# Side-chain substitutions in a minibinder against a bacterial DUF3368 domain-containing protein

The target is a bacterial DUF3368 domain-containing protein.

Target sequence: MTSVKNIVVVNTSPIIYLSAINKTDLLKKLFGEIFIPGAVKQEIISGGKDTFGFLEIKNEPWIKTKTIENELAKKCLLTDIDDGEAEVIVLAEELKANIIVMDDRLGRKVVRLRGFRVIGTLRLLIAAKEKGIITEVKPLVEKLKEFGFWISADVYKDVLARSNEIT

Starting binder sequence: MKNLENITFKEFLKEMKELAKKNGSKASDNAIKLFSYQAYKFFKKLGQTLSSLKKAYEKAKKNGVPKDLLKLLKLFIESLE

The predicted pose of the binder on its target:
């Protein structure tokens, strides 16, 4: 007997961006638990306490770290994407994940070509509103912009349109 | 700060914070931290060179990053020139 469940693997930048706006709990509320590979954990930890996400991955039991086993598959991916992104994809294959959360444009393209669903941080905020977990996307995006988040005018307008927050 | 090609994020962030303090920046600590992460990741992906750091500056400027943060990155670039 097999049940369908969401197994979600998350890259570094979504954790950092959500931590910066105090919204890492959206990952828990949307997915219950999430998985990160060792490379993602190490990236955050190596930056020390001043790195967004540091306290969350140290303290939150619903963020599960898993070490990949298929190092050869990782090596094959490193020609196209970085270390953390490669481990995210390999871990997703090992866990038979449904969803990958990743922001990098090339990384997301590779994920889609390998048959996974992928969403970025901004899409995750929209999903949280659609589920009634948050009421507005715009203030969170504005906070990210205030903190220097790189978002083009076109992407900003698209996010507001997709969240039904254009005024 | 001497070895741009091997600079870590922790070291980069430290330099950005020091520049902010020395120059009386109005940017919040959280803004310096998040912007530094984005700038570092972008410049590292392009090879950790002065040229790639200048490209990170232009990318951030094109994306409407607040002037206080852009100034810090510009000052960091100038310190390497």
């Amino acid at each position: 007997m097999t049940s369908v469940k969401n197994i979600v693997v998350v890259n570094t930048s979504p954790i950092i961006y959500l931590s910066a706006i105090n919204k890492t709990d959206l990952l828990k509320k949307l997915f219950g638990e999430i998985f990160i590979p060792g490379a993602v954990k190490q990236e955050i930890i190596s930056g020390g306490k001043d790195t967004f996400g540091f306290l969350e991955i140290k303290n939150e039991p619903w963020i599960k770290t898993k070490t990949i086993e298929n190092e050869l598959a990782k090596k094959c991916l490193l020609t196209d994407i970085d270390d953390g992104e490669a481990e995210v994809i390999v871990l997703a294959e090992e866990l038979k994940a449904n969803i990958i959360v990743m922001d990098d444009r090339l990384g997301r393209k590779v994920v889609r070509l390998r048959g996974f669903r992928v969403i970025g941080t901004l899409r995750l905020l929209i999903a949280a509103k659609e589920k009634g977990i948050i009421t507005e996307v715009k203030p969170l995006v504005e906070k990210l912009k205030e903190f220097g988040f790189w978002i083009s005018a076109d992407v900003y307008k698209d996010v507001l349109a997709r969240s039904n927050e254009i005024t | 700060m001497k070895n741009l090609e091997n600079i870590t994020f922790k070291e980069f962030l430290k330099e950005m914070k020091e520049l902010a303090k020395k120059n009386g920046s109005k940017a919040s600590d959280n803004a310096i931290k998040l912007f530094s992460y984005q700038a570092y990741k972008f410049f590292k992906k392009l090879g950790q060179t002065l040229s790639s750091l200048k490209k990170a500056y232009e990318k951030a400027k094109k994306n409407g990053v607040p002037k206080d943060l852009l100034k810090l990155l510009k000052l960091f670039i100038e310190s390497l020139e």

All structures and effects described here are predictions, and none rests on a binding measurement.

## Round 1

Phe35Ala and Pro66Leu together make predicted binding much weaker, and the starting design remains the baseline. Binder Phe35, in helix 2, originally lies against target Gly148 and Trp150, while loop residue Pro66 only grazes the target nearby. The variant cannot be placed reliably. Removing the aromatic ring plausibly leaves a gap, although replacing the rigid proline may also matter.

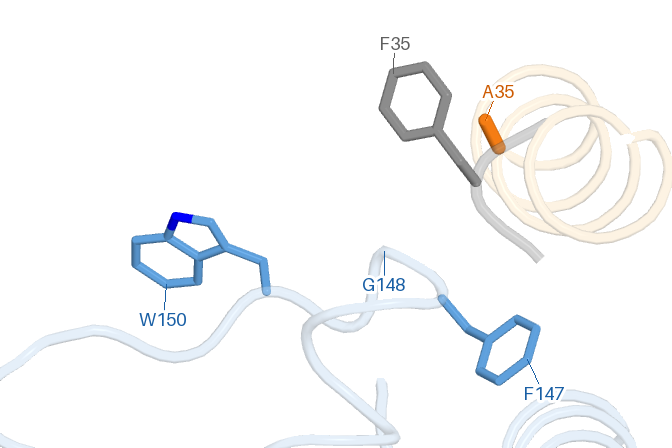
Phe35Ala beside target Phe147, Gly148 and Trp150, with the old side chain gray, the new one orange and target residues blue. Throughout, dashed lines are the polar contacts of just the one model drawn; the description keeps to bonds found in a majority of the models.

## Round 2

With Leu34Phe and Tyr37Trp, both in helix 2, predicted binding is stronger, and the pair enters the baseline. Phe34 keeps the leucine's contacts with target Tyr17, Ala20, Phe52 and Phe147, and also reaches Leu144, Gly148 and Phe149. Trp37 covers target Ser13, Ile16 and Tyr17, as the tyrosine does. Larger rings may bury more of this mostly nonpolar surface, but their contributions cannot be separated.

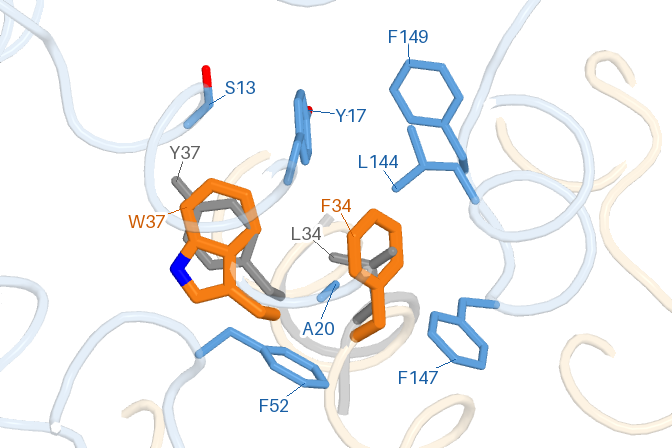
Leu34Phe and Tyr37Trp with target Ser13, Tyr17, Ala20, Phe52 and Phe147 among the residues shown.

## Round 3

Phe34Ile with Gln38Asn gives much weaker predicted binding, and neither is kept. Ile34 loses several of the ring's partners, including target Tyr17 and Ala20. One turn along helix 2, Gln38 hydrogen-bonds to the backbone of target Gly148 and Trp150; the shorter asparagine bonds to Tyr17 instead and leaves Phe149. Both changes appear to loosen the center of the interface.

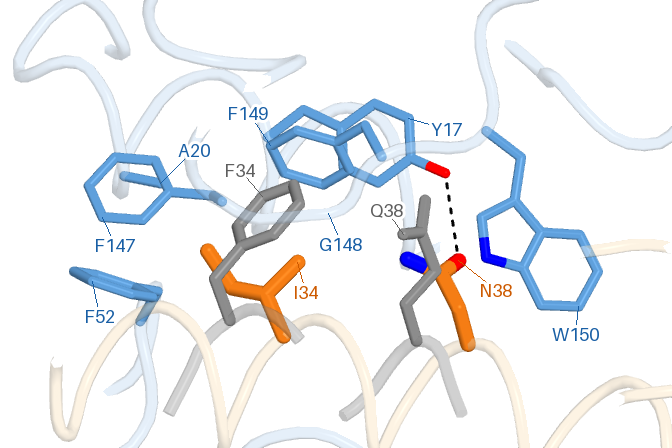
Phe34Ile and Gln38Asn near target Tyr17, Ala20, Phe52, Phe149 and Trp150.

## Round 4

Phe34Leu and Gln48Gly strengthen predicted binding and are carried forward with Trp37. The restored Leu34 again touches target Tyr17, Ala20, Phe52 and Phe147, so the phenylalanine's wider reach seems dispensable. Binder position 48 lies in a loop and makes no persistent target contact as either residue. Glycine might ease the turn between helices, but the contacts do not clearly explain the gain.

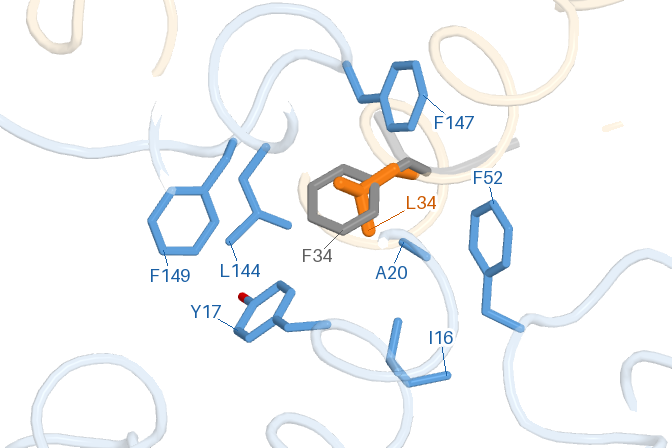
Phe34Leu among target residues including Tyr17, Ala20, Phe52 and Phe147.

## Round 5

Predicted binding is weaker with Leu13Phe and Lys59Val, so the baseline stands. In helix 1, Leu13 touches target Asp50, whereas the phenylalanine finds no lasting partner. Binder Lys17 also loses its salt bridge to Asp50, and binder Lys33 leaves Asp50 and Phe52. Val59, in helix 3, still touches target Trp150, which suggests that the trouble lies near position 13.

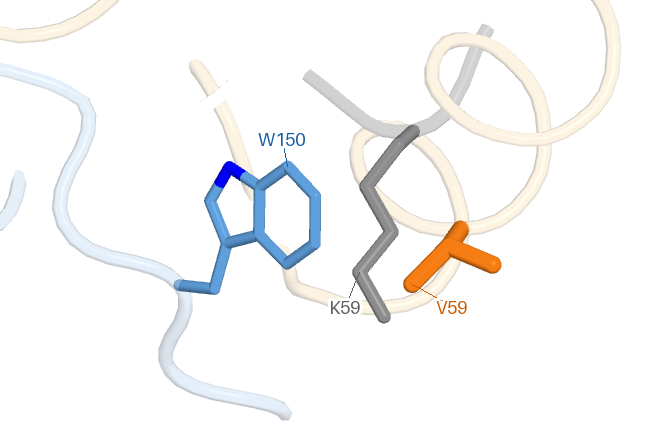
Lys59Val next to target Trp150.

## Round 6

Leu34Gln and Trp37Phe weaken predicted binding greatly and are discarded. Gln34 brings a polar amide into a hydrophobic patch and loses target Tyr17, Ala20 and Phe147. The smaller ring of Phe37 touches target Thr12 and Ile16 but no longer Ser13 or Tyr17. Poorer nonpolar coverage is a likely cause.

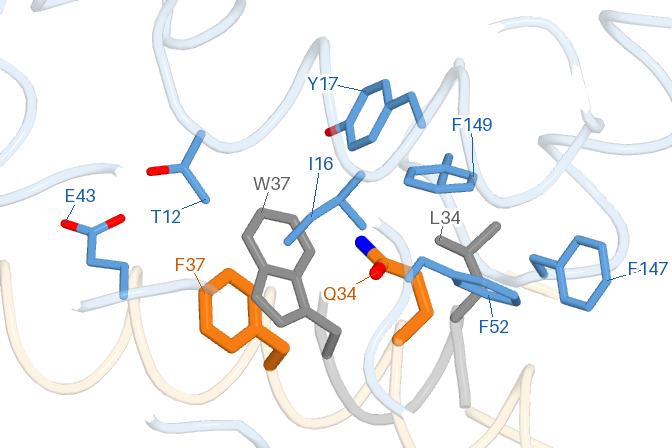
Leu34Gln and Trp37Phe with target residues including Thr12, Ile16, Tyr17, Phe52 and Phe149.

## Round 7

The combination of Gln38Ser and Phe42Val is predicted to bind much more weakly and is not retained. Ser38 hydrogen-bonds to target Trp150 but loses Tyr17, Gly148 and Phe149. Val42, further along helix 2, still meets Trp150 with a smaller surface. Shrinking both side chains probably leaves this region underfilled.

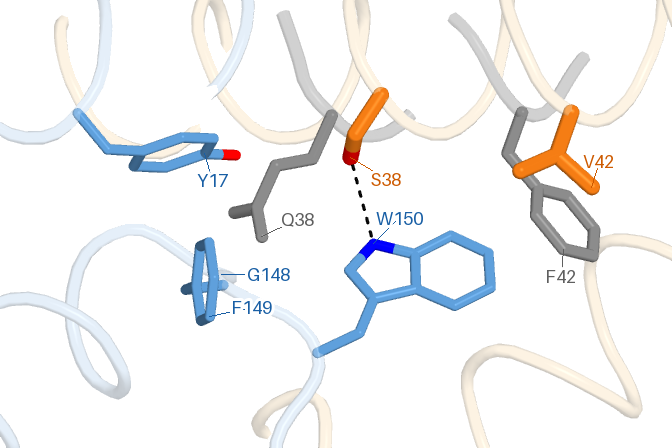
Gln38Ser and Phe42Val near target Tyr17, Gly148, Phe149 and Trp150.

## Round 8

Leu13Phe, now with Ala39Ser, again gives weaker predicted binding, leaving the baseline unchanged. In helix 2, serine gives up the alanine's marginal contact with target Trp150. As in round 5, binder residues 13, 17 and 33 all lose target Asp50. The repetition suggests that a bulky ring at position 13 disturbs this edge of the interface.

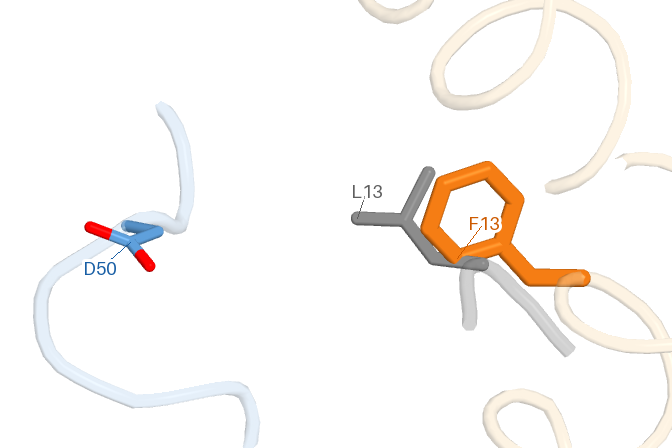
Leu13Phe beside target Asp50.

## Round 9

After Asn30Val and Ala60Arg, predicted binding is much weaker, and both are dropped. In the baseline, Asn30 of helix 2 rests against target Phe52 and Phe147, and Ala60 of helix 3 against target Trp150. The variant has no dependable binding position. A long, charged arginine may not fit where a methyl group meets the indole ring, though the valine could contribute.

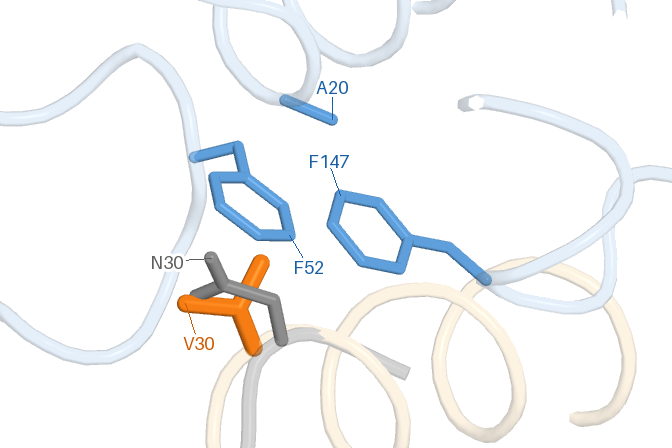
Asn30Val near target Ala20, Phe52 and Phe147, with the variant superimposed on the earlier design's pose.

## Round 10

Phe42Arg and Asn63Gln lead to much weaker predicted binding and are set aside. Arg42 still touches target Trp150 but replaces an aromatic surface with a charged group. In helix 3, Gln63 keeps the asparagine's Trp150 contact and its hydrogen bond to the target Ser152 backbone, but loses Ile151. These modest contact changes do not fully account for so large a drop.

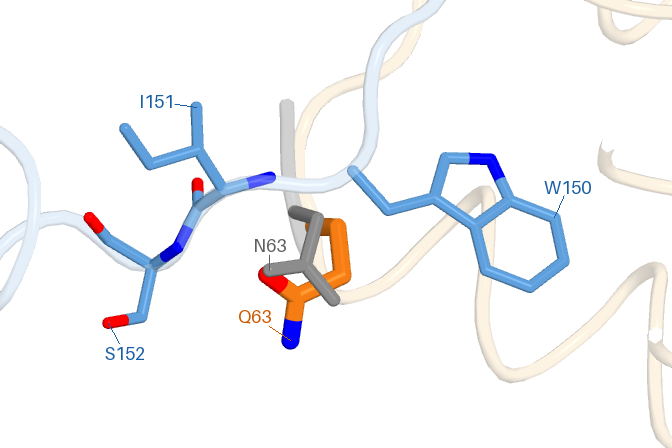
Asn63Gln with target Trp150, Ile151 and Ser152.

## Round 11

Predicted binding is much weaker with Asn30Ile and Asn63Ile, and the baseline holds. Ile30 keeps target Phe52 and Phe147, although binder Leu34 loses Phe52. Ile63 has no amide to bond with the target Ser152 backbone, and it also loses Ile151. Extra hydrophobicity apparently cannot replace the fit of these small polar residues.

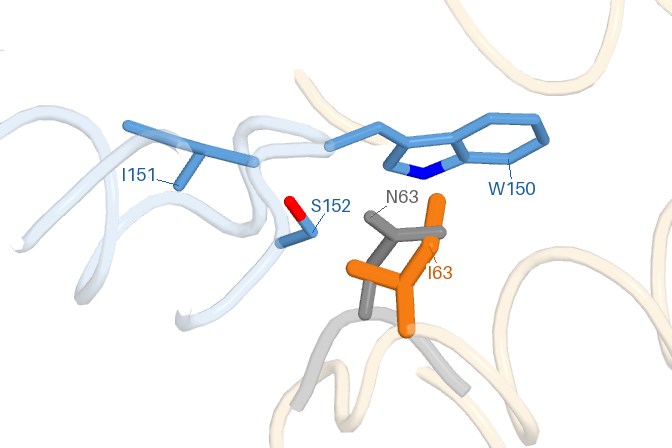
Asn63Ile alongside target Trp150, Ile151 and Ser152.

## Round 12

Lys17His with Leu34Pro weakens predicted binding sharply, so neither is adopted. His17, shorter and mostly neutral, loses the salt bridge from helix 1 to target Asp50. Pro34 contacts target Tyr17, including through a backbone hydrogen bond, but leaves Ala20, Phe52 and Phe147. Proline may also distort helix 2.

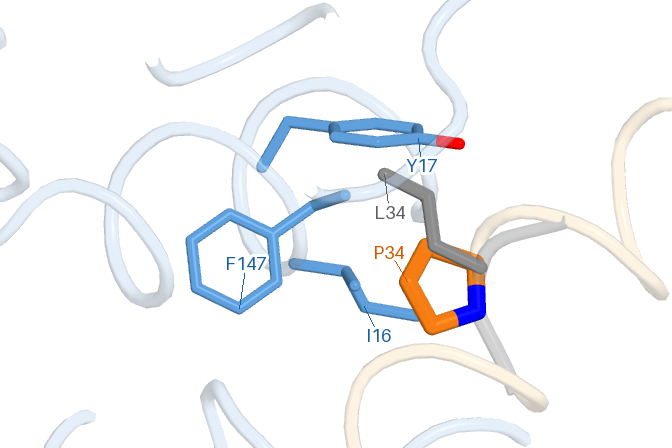
Leu34Pro near target Ile16, Tyr17 and Phe147, with the old binder superimposed on the new pose.

## Round 13

Lys10Phe and Ala60Leu yield much weaker predicted binding and are not carried forward. In helix 1, Phe10 settles against target Gly47, which the lysine only brushes. Leu60, despite being larger than alanine, loses target Trp150, as does binder Phe35. Bulk at position 60 may push the binder away from that ring.

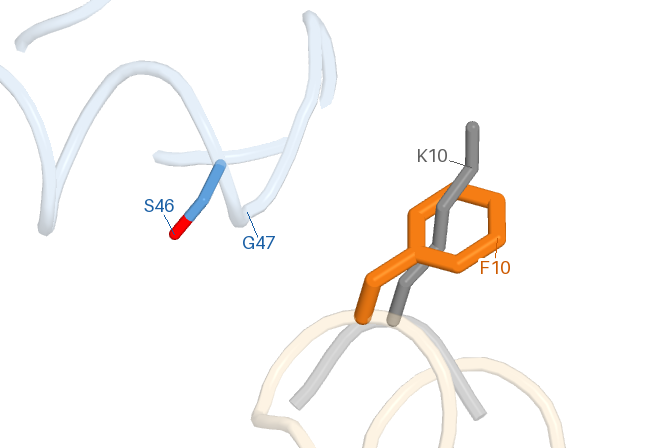
Lys10Phe beside target Ser46 and Gly47.

## Round 14

With Asn30Ile and Phe42Leu, predicted binding is much weaker, and the baseline is retained. Ile30 still touches target Phe52 and Phe147, and Leu42 still touches Trp150. Elsewhere, binder Gln38 loses target Phe149 and binder Asn63 loses Ile151. The contacts explain little, although every variant with a β-branched residue at 30 or without phenylalanine at 42 has fared poorly so far.

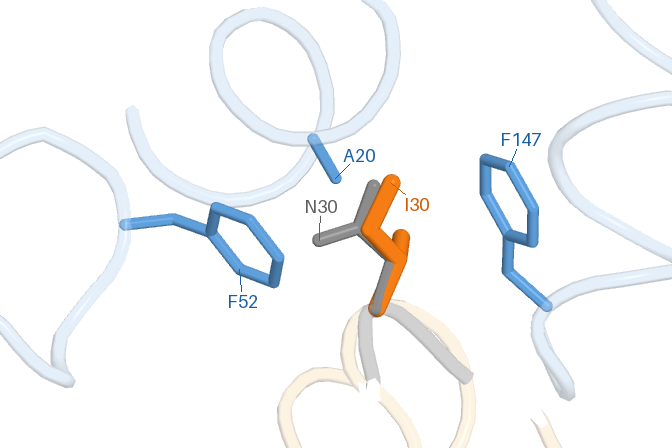
Asn30Ile with target Ala20, Phe52 and Phe147.

## Round 15

Phe35Ile and Ala60Leu also leave predicted binding much weaker and are discarded. Both original residues touch target Trp150, and neither replacement holds any target contact. Binder Trp37 additionally loses target Ser13 and Tyr17. The surface around Trp150 seems to require a particular shape as well as nonpolar character.

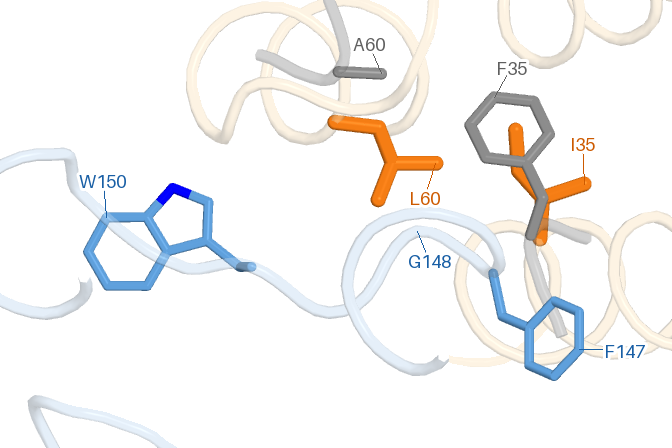
Phe35Ile and Ala60Leu near target Phe147, Gly148 and Trp150.

## Round 16

For Lys17Arg with Ala60Lys, predicted binding is much weaker, and the baseline is unchanged. No reliable complex emerges. Arginine preserves the charge that binder Lys17 offers target Asp50, whereas Lys60 puts a long, charged chain where alanine meets target Trp150. Given rounds 9, 13 and 15, position 60 is the likelier cause.

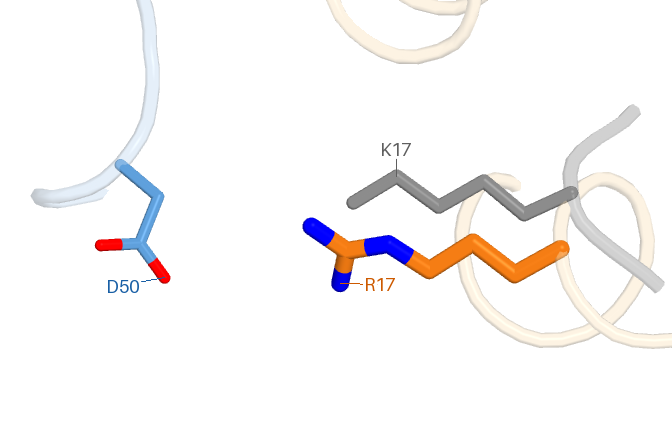
Lys17Arg next to target Asp50.

## Round 17

Lys17Arg with Gln38Ile makes predicted binding stronger, and both join the baseline. Arg17 keeps the salt bridge to target Asp50 and also lies against that residue, which supports blaming Lys60 in round 16. Ile38 gives up the glutamine's hydrogen bonds but keeps target Tyr17, Phe149 and Trp150, while binder Phe35 gains a backbone hydrogen bond with target Phe147. A hydrocarbon side chain may suit these aromatic neighbors better than asparagine or serine, although the gain cannot be assigned to either substitution alone.

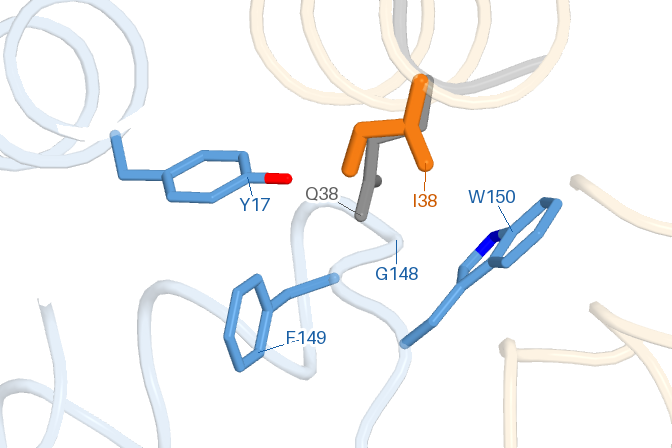
Gln38Ile among target Tyr17, Gly148, Phe149 and Trp150.

## Round 18

Met16Phe and Asn30Ser leave predicted binding essentially unchanged, and the baseline is kept. Binder position 16, in helix 1, has no lasting target contact before or after. Ser30 retains target Phe147 but loses Phe52, suggesting that a small polar residue is tolerated here even with less contact.

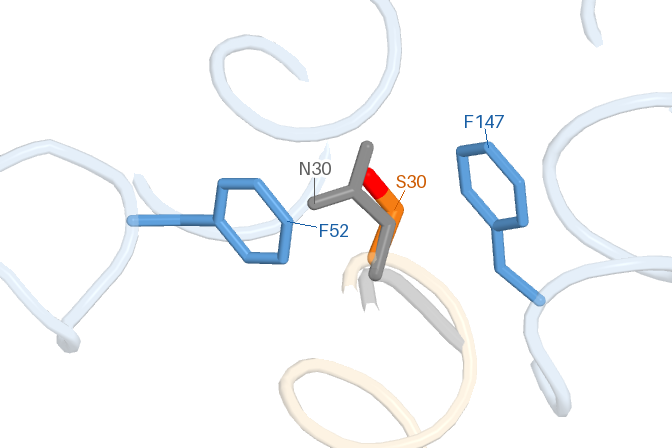
Asn30Ser beside target Phe52 and Phe147.

## Final design

The best design comes from round 17 and differs from the start by Lys17Arg, Tyr37Trp, Gln38Ile and Gln48Gly. Its predicted binding is much stronger than that of the starting design, and its interface is modelled with confidence.

Final binder sequence: MKNLENITFKEFLKEMRELAKKNGSKASDNAIKLFSWIAYKFFKKLGGTLSSLKKAYEKAKKNGVPKDLLKLLKLFIESLE

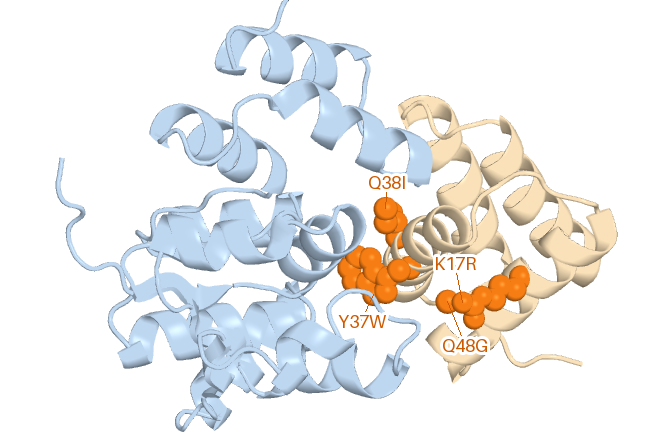
The whole final complex, with the target pale blue, the binder pale orange and side chains that differ from the start as orange spheres.

## What the target wants from a binder

The predictions favor a hydrophobic face on helix 2. Binder Leu34 meets target Tyr17, Ala20, Phe52 and Phe147, and phenylalanine is also accommodated there. Binder Trp37 covers target Thr12, Ser13, Ile16 and Tyr17, while Ile38 lies against target Tyr17, Phe149 and Trp150. Around target Trp150, the preferred binder residues are phenylalanine at 35 and 42, a small alanine at 60, and asparagine at 63, which bonds to the target Ser152 backbone.

At the rim, the models pair positive binder residues with target acids: Arg17 with Asp50, Lys41 with Glu43 and Asp82, and Lys45 with Glu85 and Asp104. The two lysines are never varied, so their importance is untested. Binder position 30 appears to suit asparagine or serine.

The predictions argue against enlarging binder position 60, replacing the rings at 35 or 42, or losing the charge at 17. They also disfavor phenylalanine at 13, valine or isoleucine at 30, glutamine, isoleucine or proline at 34, short polar residues at 38, and glutamine or isoleucine at 63. Because all substitutions are made in pairs, each preference is an inference, best supported where it recurs with different partners, as at positions 13 and 60.